# Editing a minibinder against a universal stress protein

The target was a universal stress protein from Burkholderiaceae: MYQRILLAVDGSHASELALHQAILVAKASGAEVEALFVADTTDALFAPIGYDALGAEERILDYGRKTLAQAAAGLERAGVRHTTKLLEKPVSPGRISLTIVEEANQTSTDLIVLGTHGRRGLKHLVMGSVAEGVVRKTNKPVLMVRSETGT

The starting design was a 92-residue minibinder: QDDFAIIILLWRDPNGEPEFLYLEFDHNAGSNNEPEDEFLKLIKLIVENSEAAQKAKTPEDKKKVAEAQKKIVKQFEELARKYEEELKKKKQ

A model of the two together, with the target as the first chain:
């Protein structure tokens, strides 16, 4: 019986569907869920002169906190044991997927759950860059969820 | 609003080769009916098989994991066909 699910959230509709599946899997297994948001502030580091880099960073962090609060509320309503984690800086700039994989390894995660964007088709599914990166880097099982209208 | 979603499951065999499984389902049919229960059972088997694959050291262990993986894939494909048939009925 697996014990720990890592749910990566980004506030998208696909991410909300992924939360639903994580809840179902957790209730069936008794596993706890860590909801993870990775705040990639790399764009602020390379912003043009005059760009409000501190304001942009604050908006990203605030969005992450709200996204995690929404996920936590759903997990709480379902009676699923959970934690939340906001990582304010990925392992390397632009490497959200690597950060997710390393968190899964560090926490002994048994299943990674995330939303993705892509087209239908087993061999030609076009995944978002984060989902593709996780798939390429992890040896842990991955459950990816996509909405047909969210292409 | 979306009537269905796609789930993609990935895990690796003892040789590190990925297995991808694909299921399309109606996310608004969230009752505790039998197809949903079978899906959850298959997820449990996949997680266990993935863990066993990473621990497999002997050719015998790898063979057992591969046989278990084939059974999981067969059961998942049967579930996927069931979901496809249900989606056809709803679209008619």
């Amino acid at each position: 019986m697996y014990q720990r699910i890592l749910l990566a959230v980004d506030g998208s509709h696909a991410s909300e569907l992924a939360l639903h599946q994580a809840i179902l899997v957790a209730k069936a297994s008794g596993a706890e869920v860590e909801a993870l948001f990775v705040a990639d502030t790399t764009d602020a580091l390379f912003a043009p002169i005059g760009y409000d880099a501190l304001g942009a960073e604050e908006r990203i962090l605030d969005y992450g906190r709200k996204t995690l609060a929404q996920a936590a509320a759903g997990l709480e309503r379902a009676g699923v044991r959970h934690t939340t984690k906001l990582l304010e800086k990925p392992v390397s700039p632009g490497r959200i997927s690597l950060t997710i994989v390393e968190e899964a390894n560090q926490t002994s995660t048994d299943l990674i759950v995330l939303g993705t964007h892509g087209r239908r088709g087993l061999k030609h599914l076009v995944m978002g860059s984060v989902a593709e990166g996780v798939v390429r880097k992890t040896n842990k099982p991955v459950l990816m969820v996509r909405s047909e209208t969210g292409t | 609003q979306d009537d269905f979603a796609i789930i993609i499951l990935l895990w690796r065999d003892p040789n590190g080769e990925p297995e991808f499984l694909y299921l399309e389902f109606d996310h608004n049919a969230g009752s505790n009916n039998e197809p949903e229960d079978e899906f959850l059972k298959l997820i449990k088997l996949i997680v266990e098989n993935s863990e066993a694959a990473q621990k497999a050291k002997t050719p015998e262990d790898k063979k057992k994991v591969a046989e278990a993986q084939k059974k999981i894939v067969k059961q998942f494909e049967e579930l996927a066909r069931k979901y496809e048939e249900e989606l056809k009925k709803k679209k008619q």

The site centered on the target's V142–R146 strand. The binder's first strand paired with it through backbone hydrogen bonds, while the binder's first helix lay across target Y2, L24, V25, A28, L111 and P141.

Every structure and outcome here was predicted, and none was measured. Each variant was built on the best design so far, called the reference, and compared with it. All edits were to the binder.

## 1. I6V/L10A

Due to I6V/L10A, the predicted interaction was reinforced. Both smaller residues kept their backbone hydrogen bonds, V6 to target R146 and A10 to target V142. V6 stopped leaning on R146, A10 still touched target V135, and binder R12 gained a hydrogen bond to the backbone of target R136. Less bulk may have let the strand settle, though neither edit was tested alone. This variant became the reference.

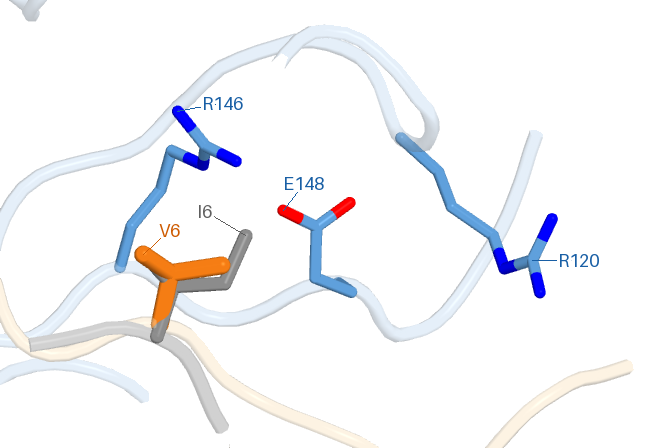
I6V near target R120, R146 and E148, with the old side chain gray, the new one orange and target residues blue. Throughout, dashed lines are the polar contacts of just the one model drawn; the text follows the consensus of the predictions, so the two can differ.

## 2. S50V/Q54L

S50V/Q54L on the target: probable impairment, and a large one, in the model. Binder S50 had hydrogen-bonded to the backbone of target N139, and Q54 had rested against that residue. V50 kept contact with target P141 but had no hydroxyl to offer, and L54 only grazed N139. This loop seemed to prefer polar partners.

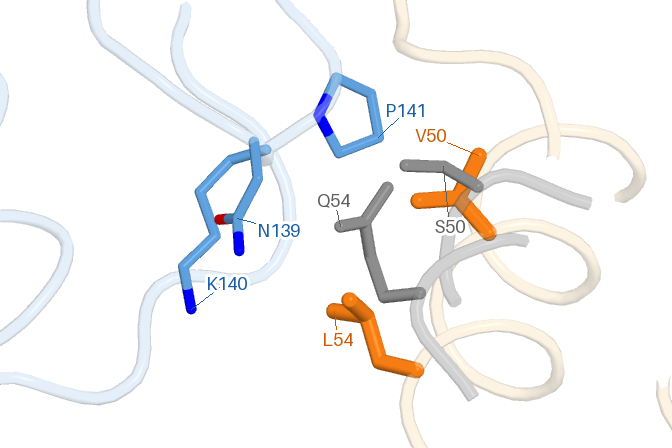
S50V/Q54L beside target N139, K140 and P141.

## 3. E24F/I43T

Predicted affinity for E24F/I43T: severely compromised. Binder position 24 had no steady contact before or after. In the first helix, I43 had leaned on target V25, whereas T43 only brushed target Y2 and L111. A hydroxyl in this hydrophobic patch was a plausible cost, although E24F could also have contributed.

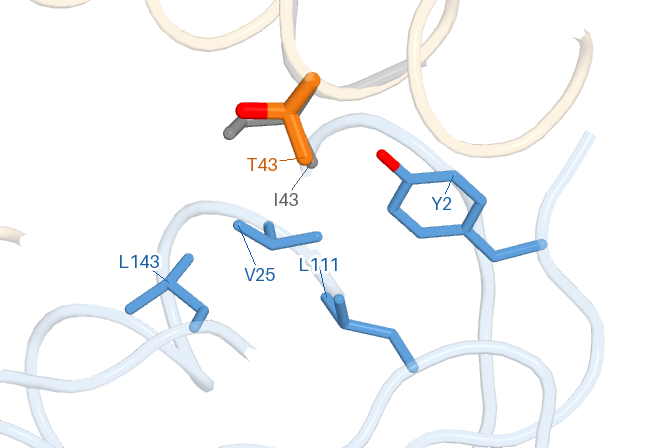
I43T among target Y2, V25, L111 and L143.

## 4. H27I/L40V

The H27I/L40V variant's predicted affinity stayed about level with the reference. I27 touched target L17, as the histidine had. V40 kept target A28 and traded V25 for L24, which binder F39 also reached. One hydrophobic arrangement apparently substituted for another, and the reference was retained.

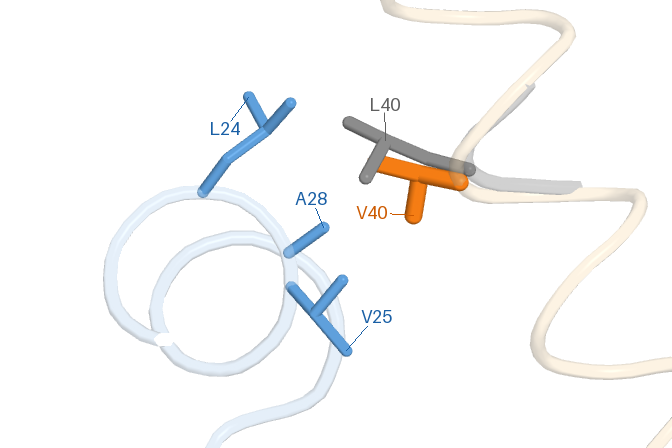
L40V facing target L24, V25 and A28.

## 5. E36K/V47G

With E36K/V47G, the modelled interaction was essentially undisturbed. Neither residue at binder position 36 held a steady contact. Glycine gave up V47's packing against target Y2 and L111, but the backbones of binder G47 and I43 now hydrogen-bonded to Y2, perhaps compensating. Neither edit was kept.

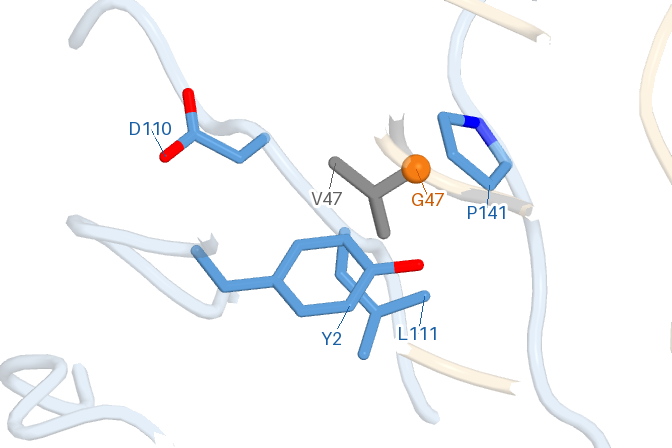
V47G near target Y2, D110, L111 and P141.

## 6. D3Q/V6T

D3Q/V6T on the target: a predicted improvement. Threonine is branched like valine and suits a strand, but adds a hydroxyl. T6 kept the backbone bond to target R146, rested against that residue and hydrogen-bonded to target E148. Binder position 3 made no steady contact either way, though D3Q removed a negative charge, so the credit could not be divided. This variant became the reference.

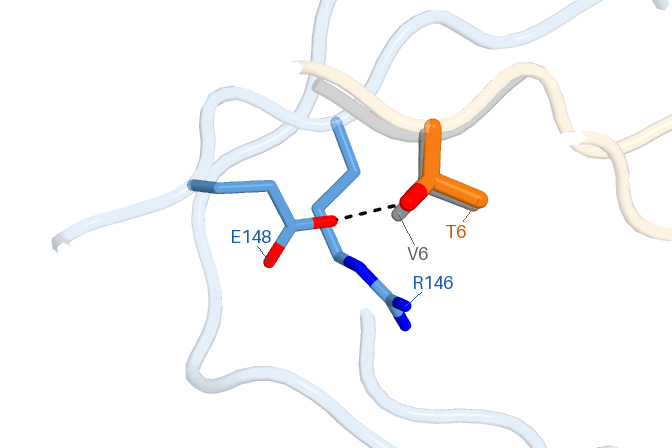
V6T beside target R146 and E148.

## 7. Q1S/T6V

Predicted affinity for Q1S/T6V: about unaltered. The binder's first residue only skimmed the target's tail in either form. V6 kept the strand pairing and replaced the hydrogen bond to target E148 with simple packing. That bond therefore seemed dispensable here, which cautioned against crediting the previous gain to threonine alone. The reference kept T6.

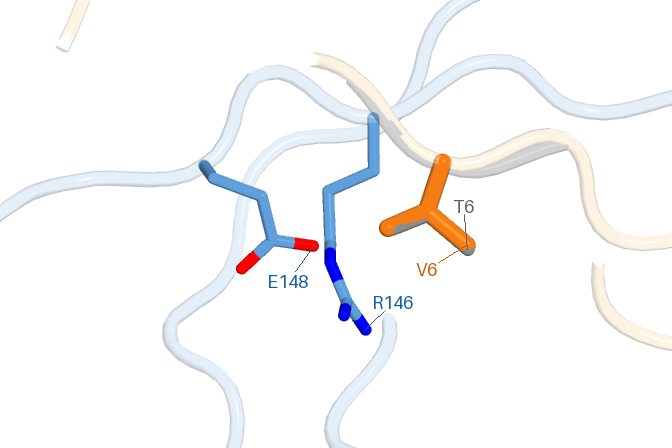
T6V beside target R146 and E148.

## 8. F4Y/A5L

The F4Y/A5L variant's predicted affinity sank below the reference. Both positions, at the start of the binder's first strand, had touched the target only lightly. Y4 now met target R120 and E148, and L5 pressed against target L17 and V145. However, binder F25 lost target Q21 and V145, and binder H27 lost L17. The larger residues may have displaced their neighbors.

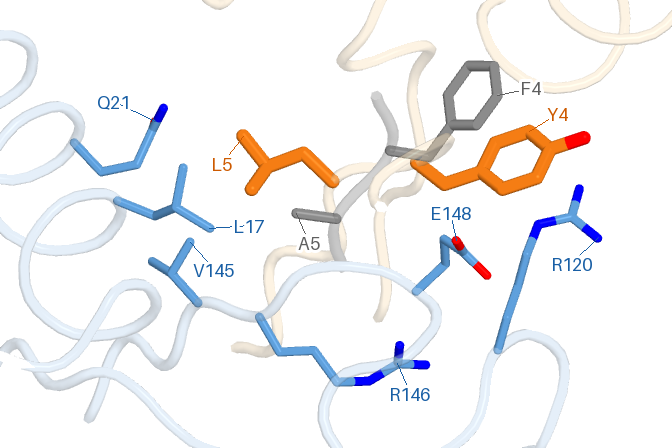
F4Y/A5L among target L17, Q21, R120, V145, R146 and E148.

## 9. F4Y/T6V

Due to F4Y/T6V, the predicted interaction was undermined. Y4 only grazed target R120 and E148, and V6 lacked the hydrogen bond to E148. Binder F25 lost target Q21, and binder S50 lost its bond to target N139. Since T6V had been tolerated alongside Q1S, suspicion fell on the tyrosine, shared with variant 8.

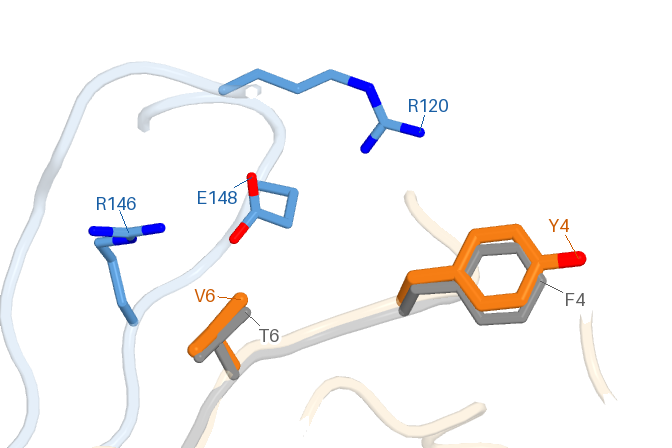
F4Y/T6V near target R120, R146 and E148.

## 10. I8T/I43V

I8T/I43V on the target: a probable wash, by prediction. T8, in the middle of the paired strand, kept its backbone bond and packing with target M144 but lost target R146. V43 still reached target V25. Valine is close to threonine in size, so the contrast with variant 3 hinted that polarity mattered at binder position 43. The reference stood.

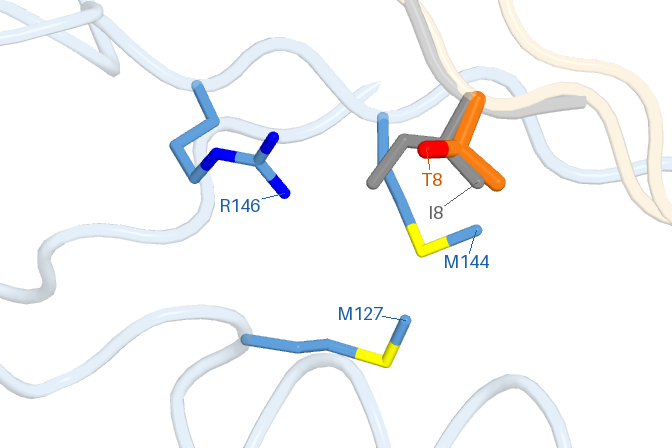
I8T near target M127, M144 and R146.

## 11. L9D/S31R

Predicted affinity for L9D/S31R: severely compromised. The complex could no longer be modelled reliably, so the new contacts were unknown. Binder L9 had rested on target L143, while S31 lay in a loop without steady contact. Burying a carboxylate against leucine is costly, making L9D the likelier cause.

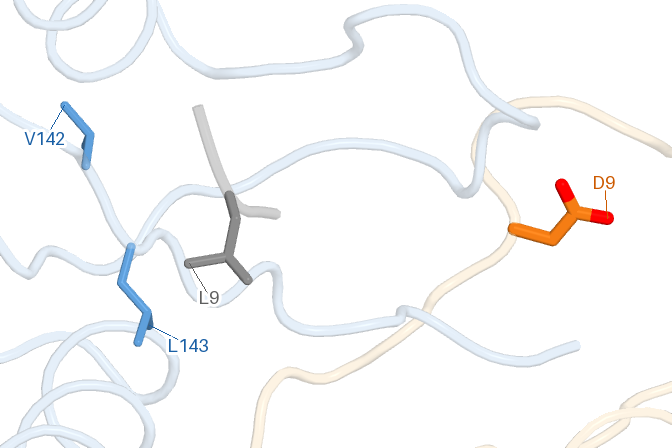
L9D near target V142 and L143, with the variant laid onto the reference's pose.

## 12. A10V/I43D

The A10V/I43D variant's predicted affinity fell far below the reference, and its placement on the target was uncertain. Binder A10 had touched target V135, and I43 had touched target V25. The starting design had accommodated leucine at position 10, so valine's size alone was an unconvincing explanation. A charge facing V25 seemed more likely, though branching at position 10 might also have mattered.

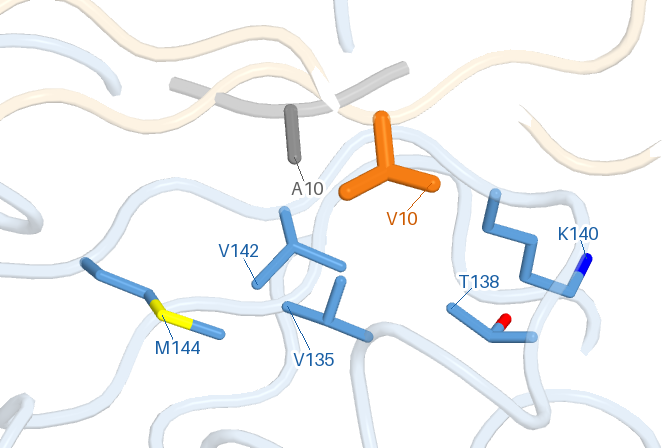
A10V among target V135, T138, K140, V142 and M144.

## 13. I8T/E36N

With I8T/E36N, the modelled interaction was largely undisturbed. T8 again held target M144 and released R146, while N36 lost the glutamate's contact with target L24. Binder F4 gained a backbone bond to target E148, as in variant 10, possibly offsetting the lost packing. The edits were not adopted.

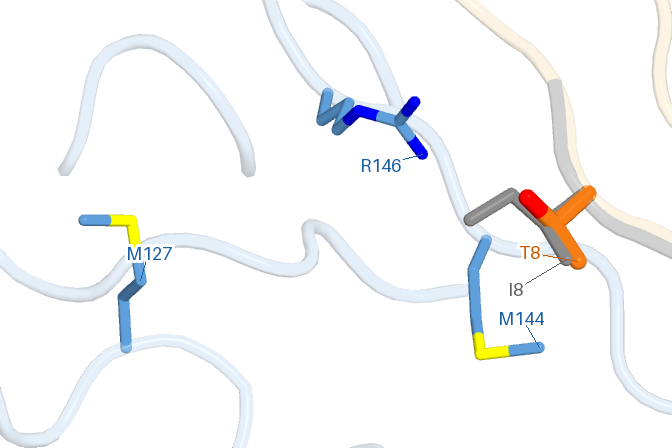
I8T beside target M127, M144 and R146.

## 14. L9E/L40M

L9E/L40M on the target: a large predicted impairment, with no trustworthy bound arrangement. Binder L40 had covered target L24, V25 and A28, and methionine would have kept that position hydrophobic. Glutamate instead put a charge where L9 had met target L143. The parallel with variant 11 pointed to position 9, without isolating it.

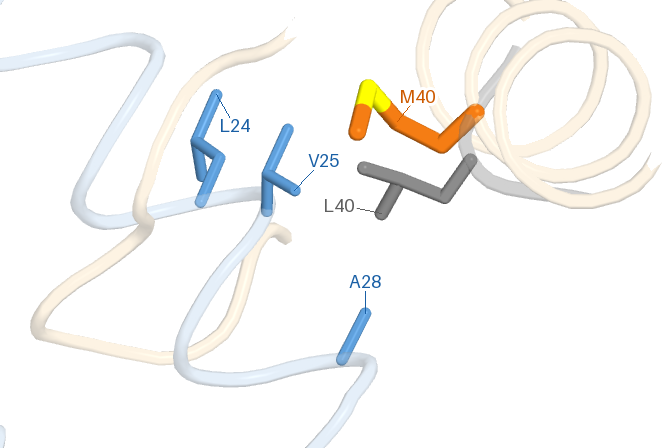
L40M near target L24, V25 and A28, with the variant laid onto the reference's pose.

## 15. T6V/I7L

Predicted affinity for T6V/I7L: compromised. V6 again gave up the hydrogen bond to target E148. L7 kept isoleucine's contacts with target Q21 and L143 and added V145, while binder F25 lost both Q21 and V145. Leucine's different branching may have crowded F25, although F25 had also lost these contacts in variant 10 without an evident penalty.

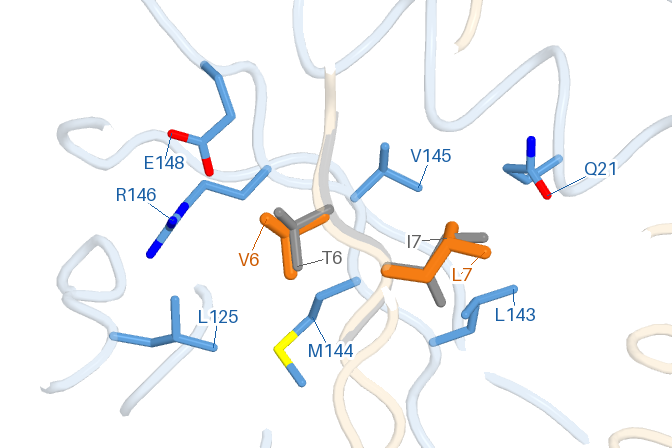
T6V/I7L among target Q21, L125, L143, M144, V145, R146 and E148.

## 16. I8T/Y22E

The I8T/Y22E variant's predicted affinity stayed about level with the reference. On the binder's second strand, Y22 had touched target H124 and hydrogen-bonded to the backbone of target L125. E22 instead formed a salt bridge with target R146, which T8 no longer touched. The exchange appeared roughly even and was not carried forward.

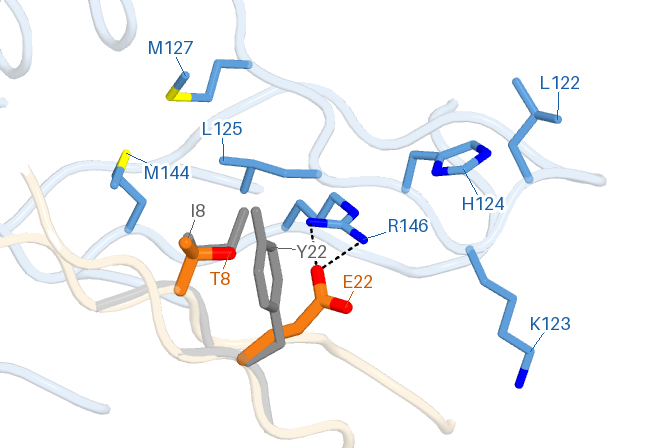
I8T/Y22E near target L122, K123, H124, L125, M127, M144 and R146.

## 17. F20L/Y22L

With F20L/Y22L, the predicted interaction was about the same. Binder F20 had covered target L125 and V135, but L20 only brushed L125. L22 kept none of the tyrosine's steady contacts. The contacts did not explain why these losses cost so little, and the reference was unchanged.

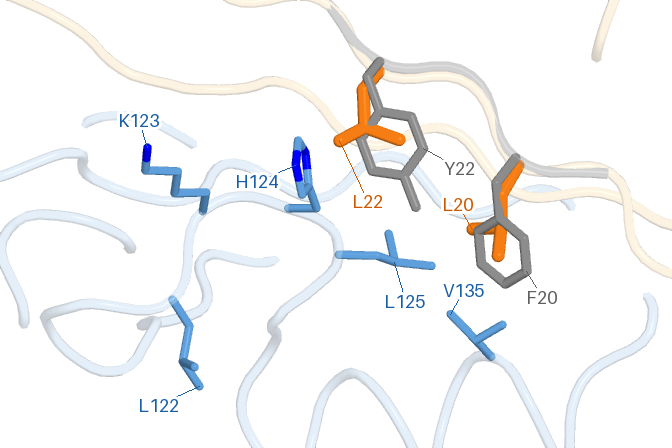
F20L/Y22L near target L122, K123, H124, L125 and V135.

## 18. F4G/A5R

F4G/A5R on the target: a large predicted impairment. G4 grazed target E148, as phenylalanine had. R5 lay against target L17, while binder H27 lost L17 and binder F25 lost target Q21 and V145. These losses repeated those of variant 8, suggesting crowding at position 5. Glycine might also have loosened the strand.

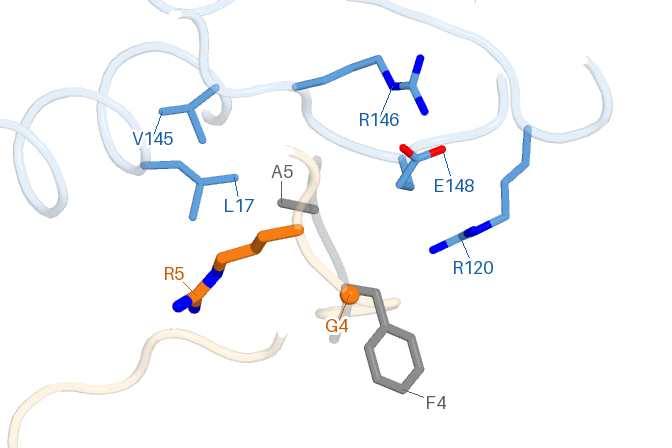
F4G/A5R near target L17, R120, V145, R146 and E148.

## What this target wants

The best design was variant 6, carrying D3Q, I6T and L10A. It was predicted to bind far better than the start, with a confidently modelled interface.

Its sequence was: QDQFATIILAWRDPNGEPEFLYLEFDHNAGSNNEPEDEFLKLIKLIVENSEAAQKAKTPEDKKKVAEAQKKIVKQFEELARKYEEELKKKKQ

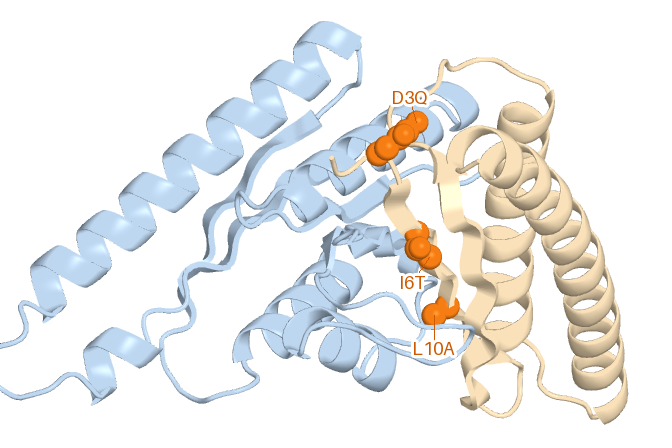
The whole final complex, with the target pale blue, the binder pale orange and side chains that differ from the start as orange spheres.

The predictions favored a binder strand paired through positions 6, 8 and 10 with target R146, M144 and V142. Threonine or valine suited position 6, isoleucine or threonine position 8, and alanine position 10. Binder R12 bonded to the target backbone at V135, R136 and T138, but was never varied.

They also favored hydrophobic side chains over target L143 and the helix bearing V25: isoleucine at binder position 7, leucine at 9, leucine or valine at 40, and isoleucine or valine at 43. Near target N139, the polar binder pair S50 and Q54 was preferred. Binder positions 20, 22, 27, 36 and 47 tolerated the substitutions tried.

Because all edits came in pairs, the warnings remained inferences. The predictions argued against acids at binder position 9, polar or charged residues at 43, bulk at 5, replacing F4 with tyrosine or glycine, and making both 50 and 54 hydrophobic.